Scientist: The target is the Stage 0 sporulation protein A homolog from Lachnospiraceae.

Target sequence: MRILICDDDALIVEQLQKYIRNFFEKIGVKCPELVCFSDGESLLADKGEKDILFLDVEMPGMNGIYVGNELKKEMIISLFLL

Starting minibinder: MLEDIANGKRRLSKEEAERLLDEKEREYNREVRRNGKASSRTQSEFIVASLALVAAAIREANQ

Modelled complex:
Amino acid sequence: MRILICDDDALIVEQLQKYIRNFFEKIGVKCPELVCFSDGESLLADKGEKDILFLDVEMPGMNGIYVGNELKKEMIISLFLL
Amino acid sequence: MLEDIANGKRRLSKEEAERLLDEKEREYNREVRRNGKASSRTQSEFIVASLALVAAAIREANQ
């Protein structure tokens, strides 16, 4: 299982990674692999399984919304838009 | 309730987490529609609901 994070702000990515790791540590569940992307193009080029995604819609331009719509064509367990 | 989930004091079934996530996503979308952005609390609740669903899915997979 992979948690994907896509946000062009590296500070937000780091904060979210820390939050997610702490969440799983507190509940006693092994933290899934966290995979980070700084832009929508690299995210869409990834061919790995996309189980859970935290996607920033506030990336420059409309890329977050475009990426979200493209990923709805794939099987995704959950898509979270910031 | 969401603090208890985030702190590990309450566990949700996969179905409970799915319902919570659906509720928090709708609240998020409503605030964006009405105010142009969601509050920090609503964003945090949406994140917690998403992570609770992931946790429930992992527990089922480890069966």
């Amino acid at each position: 299982m992979r948690i994907l994070i896509c946000d062009d702000d590296a500070l937000i990515v780091e904060q979210l990674q820390k939050y997610i790791r702490n969440f799983f540590e507190k509940i006693g569940v092994k933290c899934p692999e966290l995979v980070c992307f700084s832009d929508g193009e690299s995210l869409l080029a990834d061919k790995g399984e996309k189980d859970i995604l935290f996607l920033d819609v506030e990336m420059p331009g409309m890329n977050g919304i475009y990426v979200g719509n493209e990923l709805k064509k794939e099987m995704i367990i959950s898509l979270f838009l910031l | 309730m969401l603090e208890d989930i985030a702190n590990g004091k309450r566990r949700l079934s996969k179905e409970e987490a799915e319902r919570l996530l659906d509720e928090k996503e709708r609240e998020y979308n409503r605030e964006v529609r009405r105010n142009g952005k969601a509050s920090s609390r609503t964003q945090s609740e949406f994140i917690v609901a998403s992570l609770a669903l992931v946790a429930a899915a992992i527990r089922e997979a480890n069966q």

All structures and changes in binding discussed here are predicted, not measured.

Would the binder variant F46->M + L53->M be preferred over the starting sequence?

Colleague: No, predicted binding is about the same, so the start remains the parent sequence. M46 still packs against target F80, and M53 against target I77, suggesting that methionine supplies similar nonpolar surface.

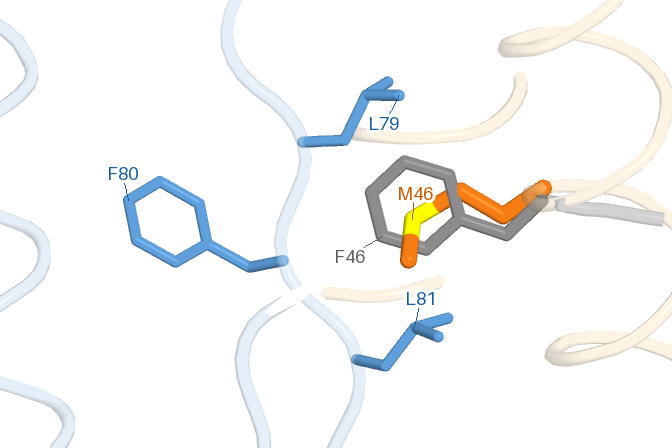
F46->M near target L79, F80 and L81, with the old side chain gray, the new one orange and target residues blue. The close-ups each come from a single predicted structure, whose polar contacts are dashed; the text follows the consensus of the predictions, so the two can differ.

Scientist: Is A6->V + V54->G tolerated without loss of affinity?

Colleague: Yes, and predicted affinity even improves, making this the parent sequence. Position 6 goes from packing on target F23 to grazing F23, K26 and I27. V54 rests against target M1, F24 and I52, whereas glycine only brushes M1 and I52. These lighter contacts don't explain the gain.

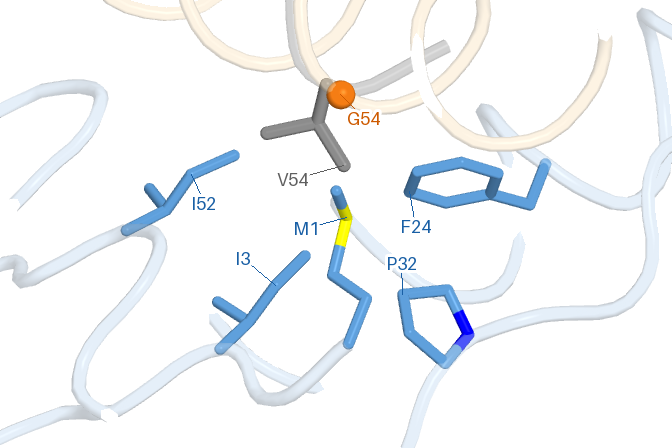
V54->G near target M1, F24 and I52.

Scientist: True or false: G8->V + V48->A would cost some binding.

Colleague: True, predicted binding falls sharply, and the pose changes. Position 8 shifts its light contacts from target K26 and I27 to L79 and L81, while position 48 leaves target Y19 and F23 to pack on I52 and F80. The binder's loop may need glycine's flexibility.

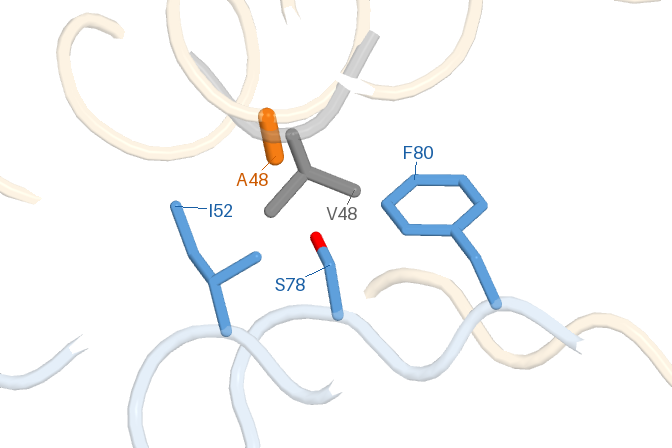
V48->A near target I52, S78 and F80, with the old binder laid onto the new pose.

Scientist: Would Y28->L + F46->H be preferred over the parent sequence?

Colleague: No, the parent is predicted to bind far better. Both positions still meet target F80, but leucine cannot make tyrosine's hydrogen bond to the target's L81 backbone. Histidine may also be too polar here.

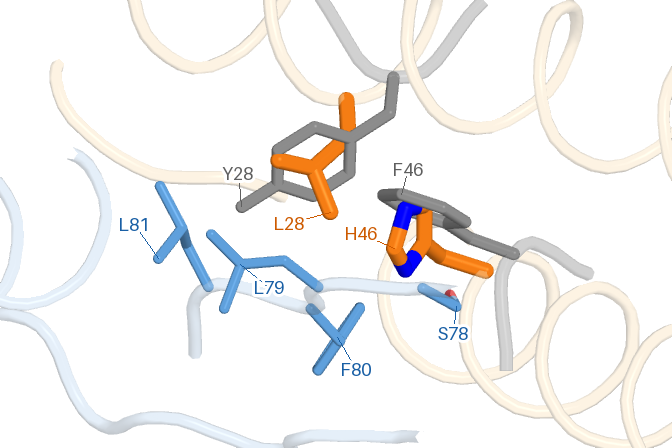
Y28->L + F46->H near target F80 and L81.

Scientist: Is V6->A + L51->M tolerated?

Colleague: No, much of the predicted affinity is lost. Position 51 keeps target Y19, I20 and F23 but loses F54, so leucine's branched shape may fit better. Position 6 stays in light contact, while neighboring binder I5 stops packing on target F23.

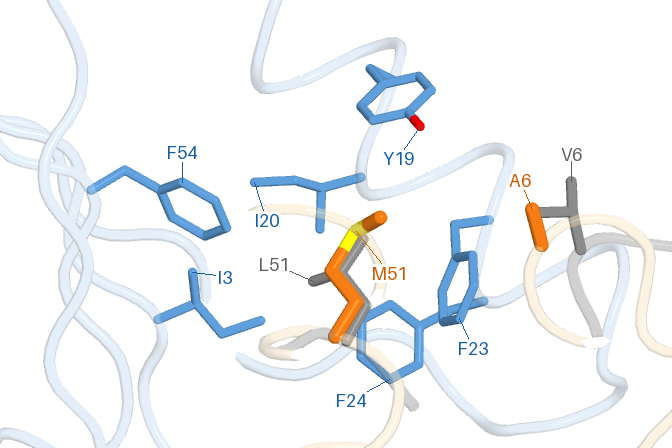
V6->A + L51->M with target Y19, I20, F23 and F54.

Scientist: True or false: S44->E + A57->M would weaken binding.

Colleague: False; it gains predicted binding and becomes the parent sequence. S44 has no steady contact, whereas glutamate packs on target Y19 and hydrogen-bonds to it. A57 only grazes target M1, whereas methionine packs on M1 and I77. Longer reach probably helps, though either mutation could be responsible.

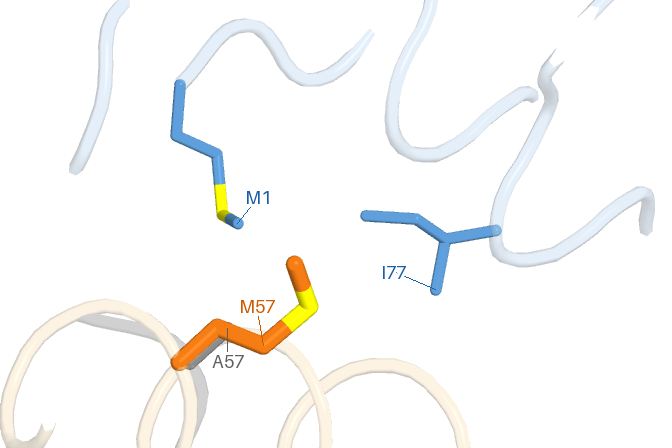
A57->M near target M1 and I77.

Scientist: Would I47->V + R59->Q engage the target better than this parent?

Colleague: No, the predictions favor the parent. Position 47 still contacts target Y19, F54 and F80, and position 59 target V29. The unchanged partners leave the loss unexplained, though valine may fill the space less well.

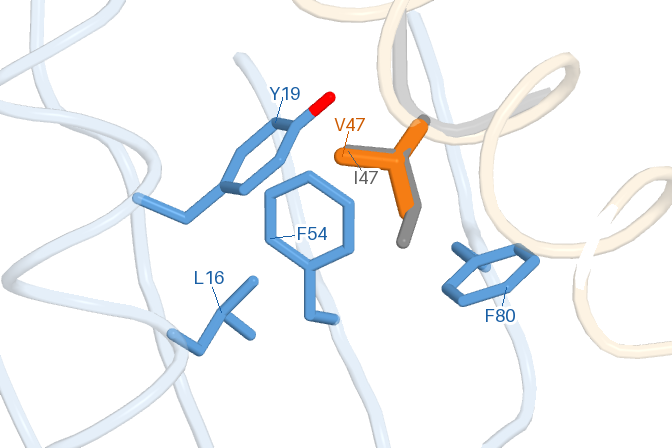
I47->V near target Y19, F54 and F80.

Scientist: Does affinity survive G8->A + I58->D?

Colleague: No, computed affinity drops steeply. A8 contacts target I27 more firmly than glycine does. But I58 packs on target M1, V29 and P32, while aspartate merely skims the first two, and binder M57 loses target M1. A charge probably suits this nonpolar patch poorly.

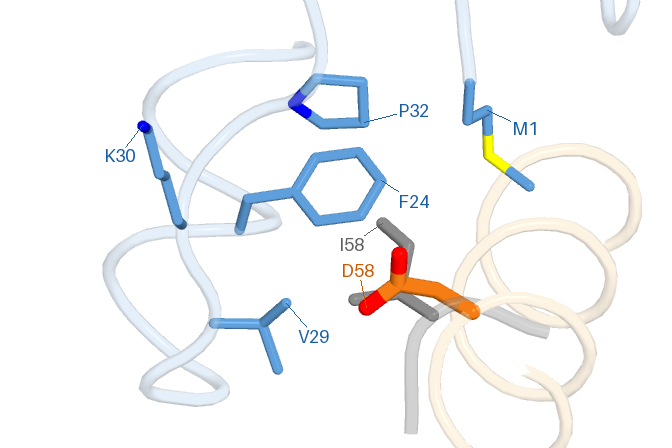
I58->D near target M1, V29 and P32.

Scientist: True or false: F46->L + S50->L would cost binding.

Colleague: True, predicted binding weakens. Position 50 trades its hydrogen bond with target S78 for packing on I52, F54, I77 and L79. Position 46 moves from target F80 to L79, and binder Y28 and Q43 also lose F80. The added packing apparently doesn't compensate.

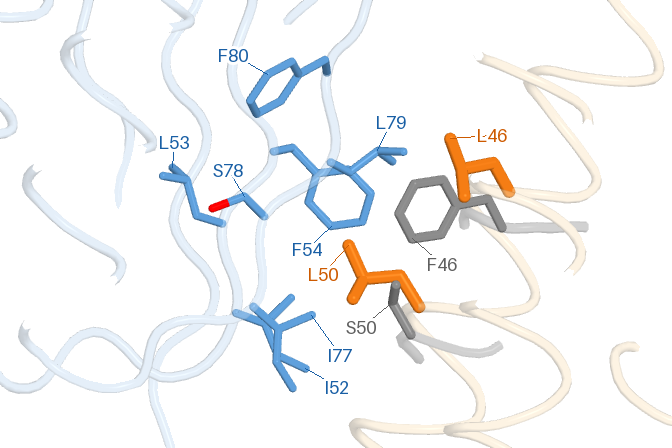
F46->L + S50->L near target I52, F54, S78, L79 and F80.

Scientist: Would I5->E + A52->P be preferred?

Colleague: No, the parent is expected to bind far better. Position 5 loses its packing on target F23, although position 52 goes from grazing that ring to packing on it. Proline may distort the binder's third helix, and the hydrogen bonds from binder Y28 and E44 both disappear.

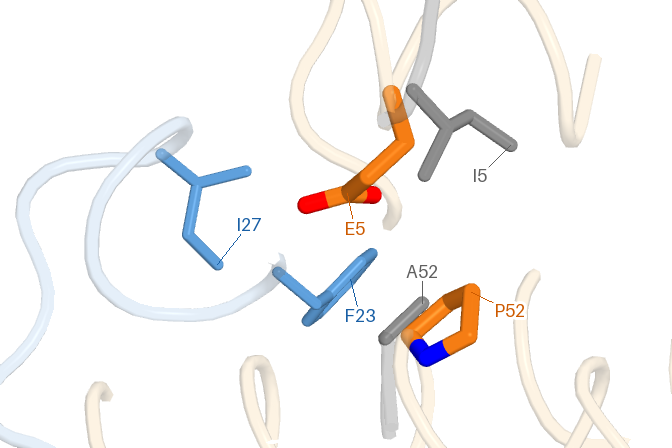
I5->E + A52->P near target F23 and I27.

Scientist: Is Q43->I + E44->Y tolerated without loss of affinity?

Colleague: No, modelled affinity declines. Position 43 no longer packs on target F80, and position 44 gives up its hydrogen bond and packing with target Y19, only brushing S78. The original pair seems better placed to reach those aromatic rings.

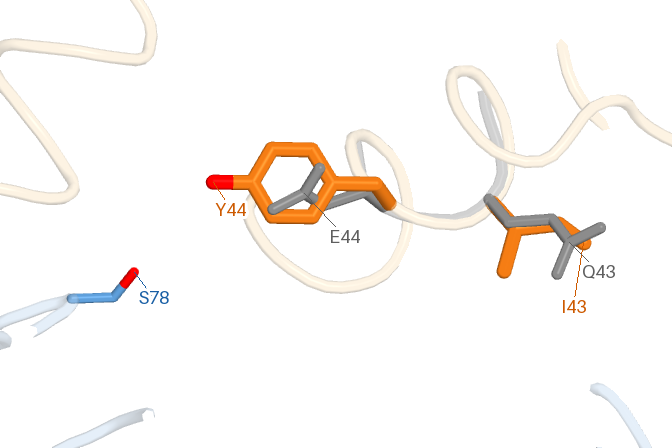
Q43->I + E44->Y with target S78, the old binder laid onto the new pose.

Scientist: True or false: V6->A + F46->Y would reduce binding.

Colleague: True, predicted binding falls, even though Y46 keeps target F80 and adds a hydrogen bond to the L79 backbone. Position 6 still packs on target F23, but binder I5 loses it, as in the earlier V6->A variant. Valine may help position its neighbor.

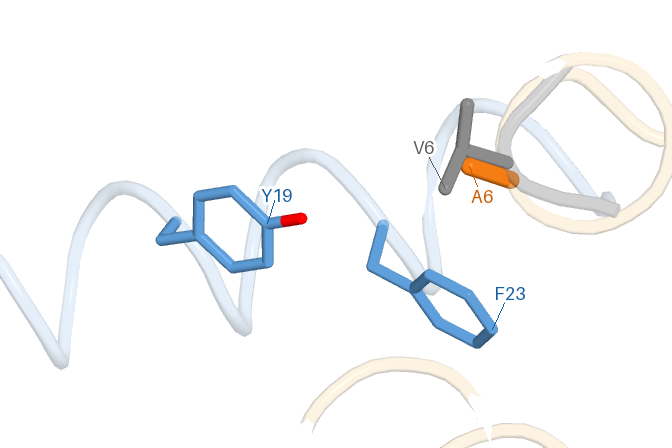
V6->A near target Y19 and F23.

Scientist: Would L51->W + A52->Y be favored over the parent sequence?

Colleague: No, its predicted binding is far weaker. W51 adds target F24 to leucine's contacts, and Y52 packs on target F23, which alanine only grazes. Yet binder I5 loses target F23, and binder Y28 loses target F80 and L81. The bulk may push those anchors away.

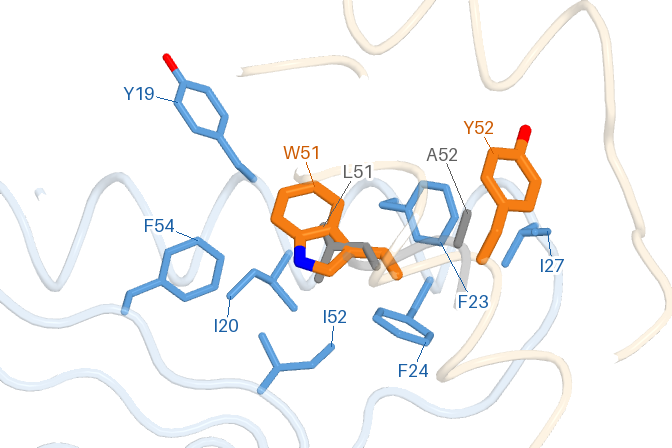
L51->W + A52->Y near target Y19, F23, F24 and F54.

Scientist: Can the binder tolerate Y28->W + L51->H?

Colleague: No, the predicted loss is large, and the pose is too uncertain to assign new contacts. Plausibly, tryptophan cannot reproduce Y28's hydrogen bond to target L81, and histidine is too polar for leucine's place among target Y19, I20, F23 and F54.

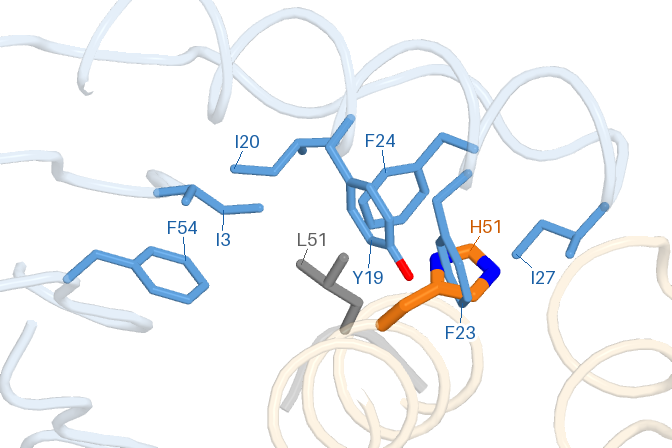
L51->H near target Y19, I20, F23 and F54, with the variant laid onto the parent's pose.

Scientist: True or false: Y28->H + A55->E would cost some binding.

Colleague: True, the variant is predicted to bind less well. E55 packs on target F24 and I27, which alanine scarcely reaches, but its charge may be unwelcome there. Position 28 loses both target F80 and the hydrogen bond, retaining just a touch of L81.

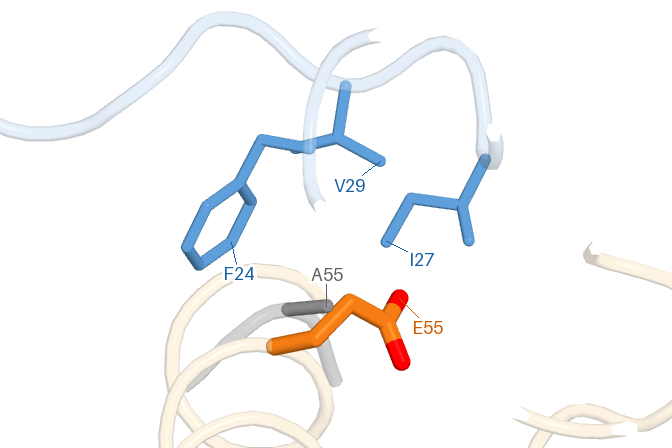
A55->E near target F24, I27 and V29.

Scientist: Would F46->N + A55->Y be preferred?

Colleague: No, the predictions strongly favor the parent. N46 still meets target F80, with a smaller, polar side chain. Position 55 goes from grazing target F24 and I27 to packing on I27 and V29, possibly crowding out binder I58, which loses V29.

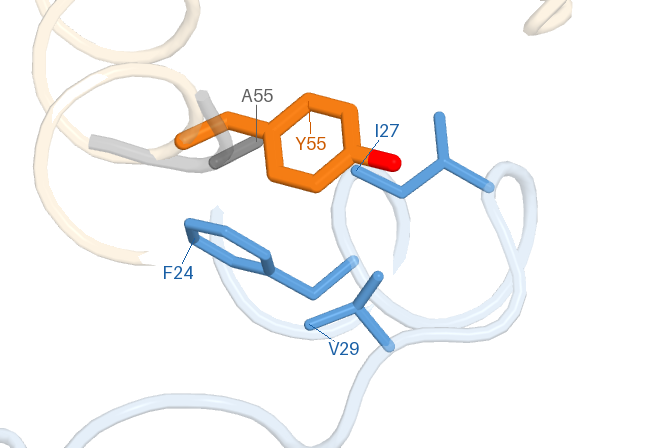
A55->Y near target F24, I27 and V29.

Scientist: Is L21->Q + F46->Y tolerated?

Colleague: No, predicted affinity decreases. Position 21 lightly touches target I77 and S78 either way. Position 46 switches from target F80 to L79, and binder Q43 loses F80 too, so poorer coverage of that ring may contribute.

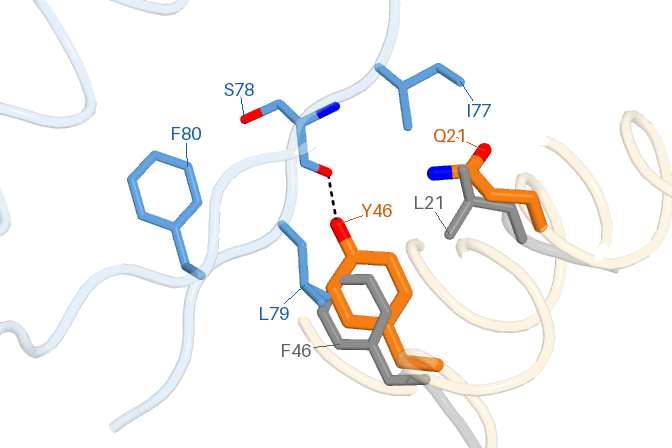
L21->Q + F46->Y near target I77, S78, L79 and F80.

Scientist: True or false: L21->R + S50->F would weaken binding.

Colleague: True, with a large predicted loss. R21 keeps only a light touch on target I77. F50 replaces serine's hydrogen bond with packing on target I77, S78 and L79. Binder Y28 and Q43 lose target F80, and Y28 its hydrogen bond, suggesting the ring is too bulky.

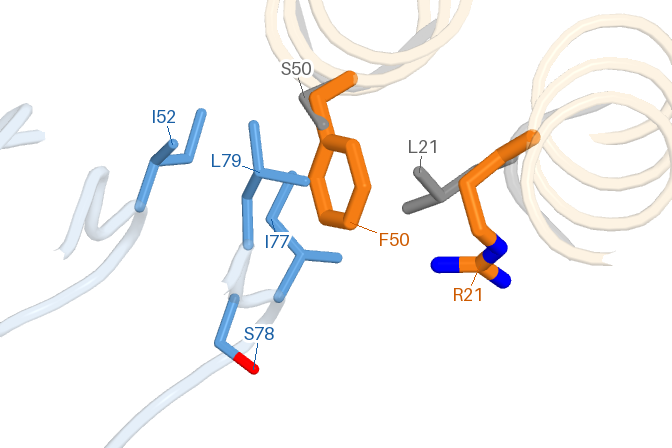
L21->R + S50->F near target I77, S78 and L79.

Scientist: Which design is best overall?

Colleague: The one carrying A6->V + S44->E + V54->G + A57->M. It is predicted to bind far better than the start, with a confidently modelled interface.

Final sequence: MLEDIVNGKRRLSKEEAERLLDEKEREYNREVRRNGKASSRTQEEFIVASLALGAAMIREANQ

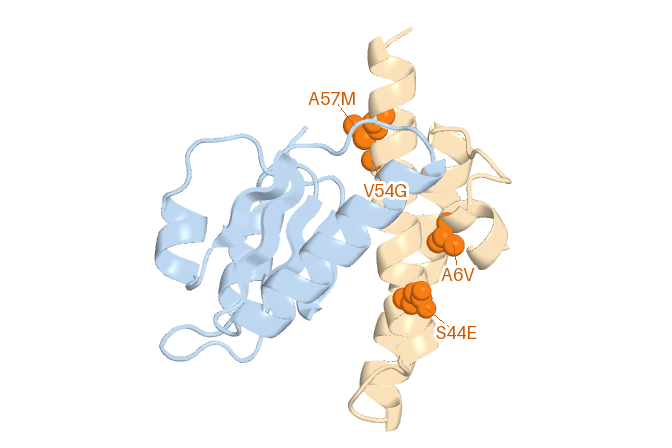
The final complex, with the target pale blue, the binder pale orange and side chains that differ from the start as orange spheres.

Scientist: What does this target want from a binder?

Colleague: The predictions favor a hydrophobic face on the third helix: I47 and L51 against the target's aromatic cluster around Y19 and F54, L53 and M57 at target I77, and I58 at target M1, V29 and P32. Binder I5 and V6 cover target F23, while binder Y28, Q43 and F46 surround target F80. Methionines are tolerated at 46 and 53. Hydrogen bonds complete the fit, from binder Y28, E44 and S50 to the target's L81 backbone, Y19 and S78, respectively.

Because the mutations come in pairs, individual preferences are inferences. Still, the predictions favor keeping binder positions 8, 50, 52, 54 and 55 small, and avoiding polar residues at 5, 51 and 58, proline within the third helix, and bulk that adds local contacts at the expense of existing anchors.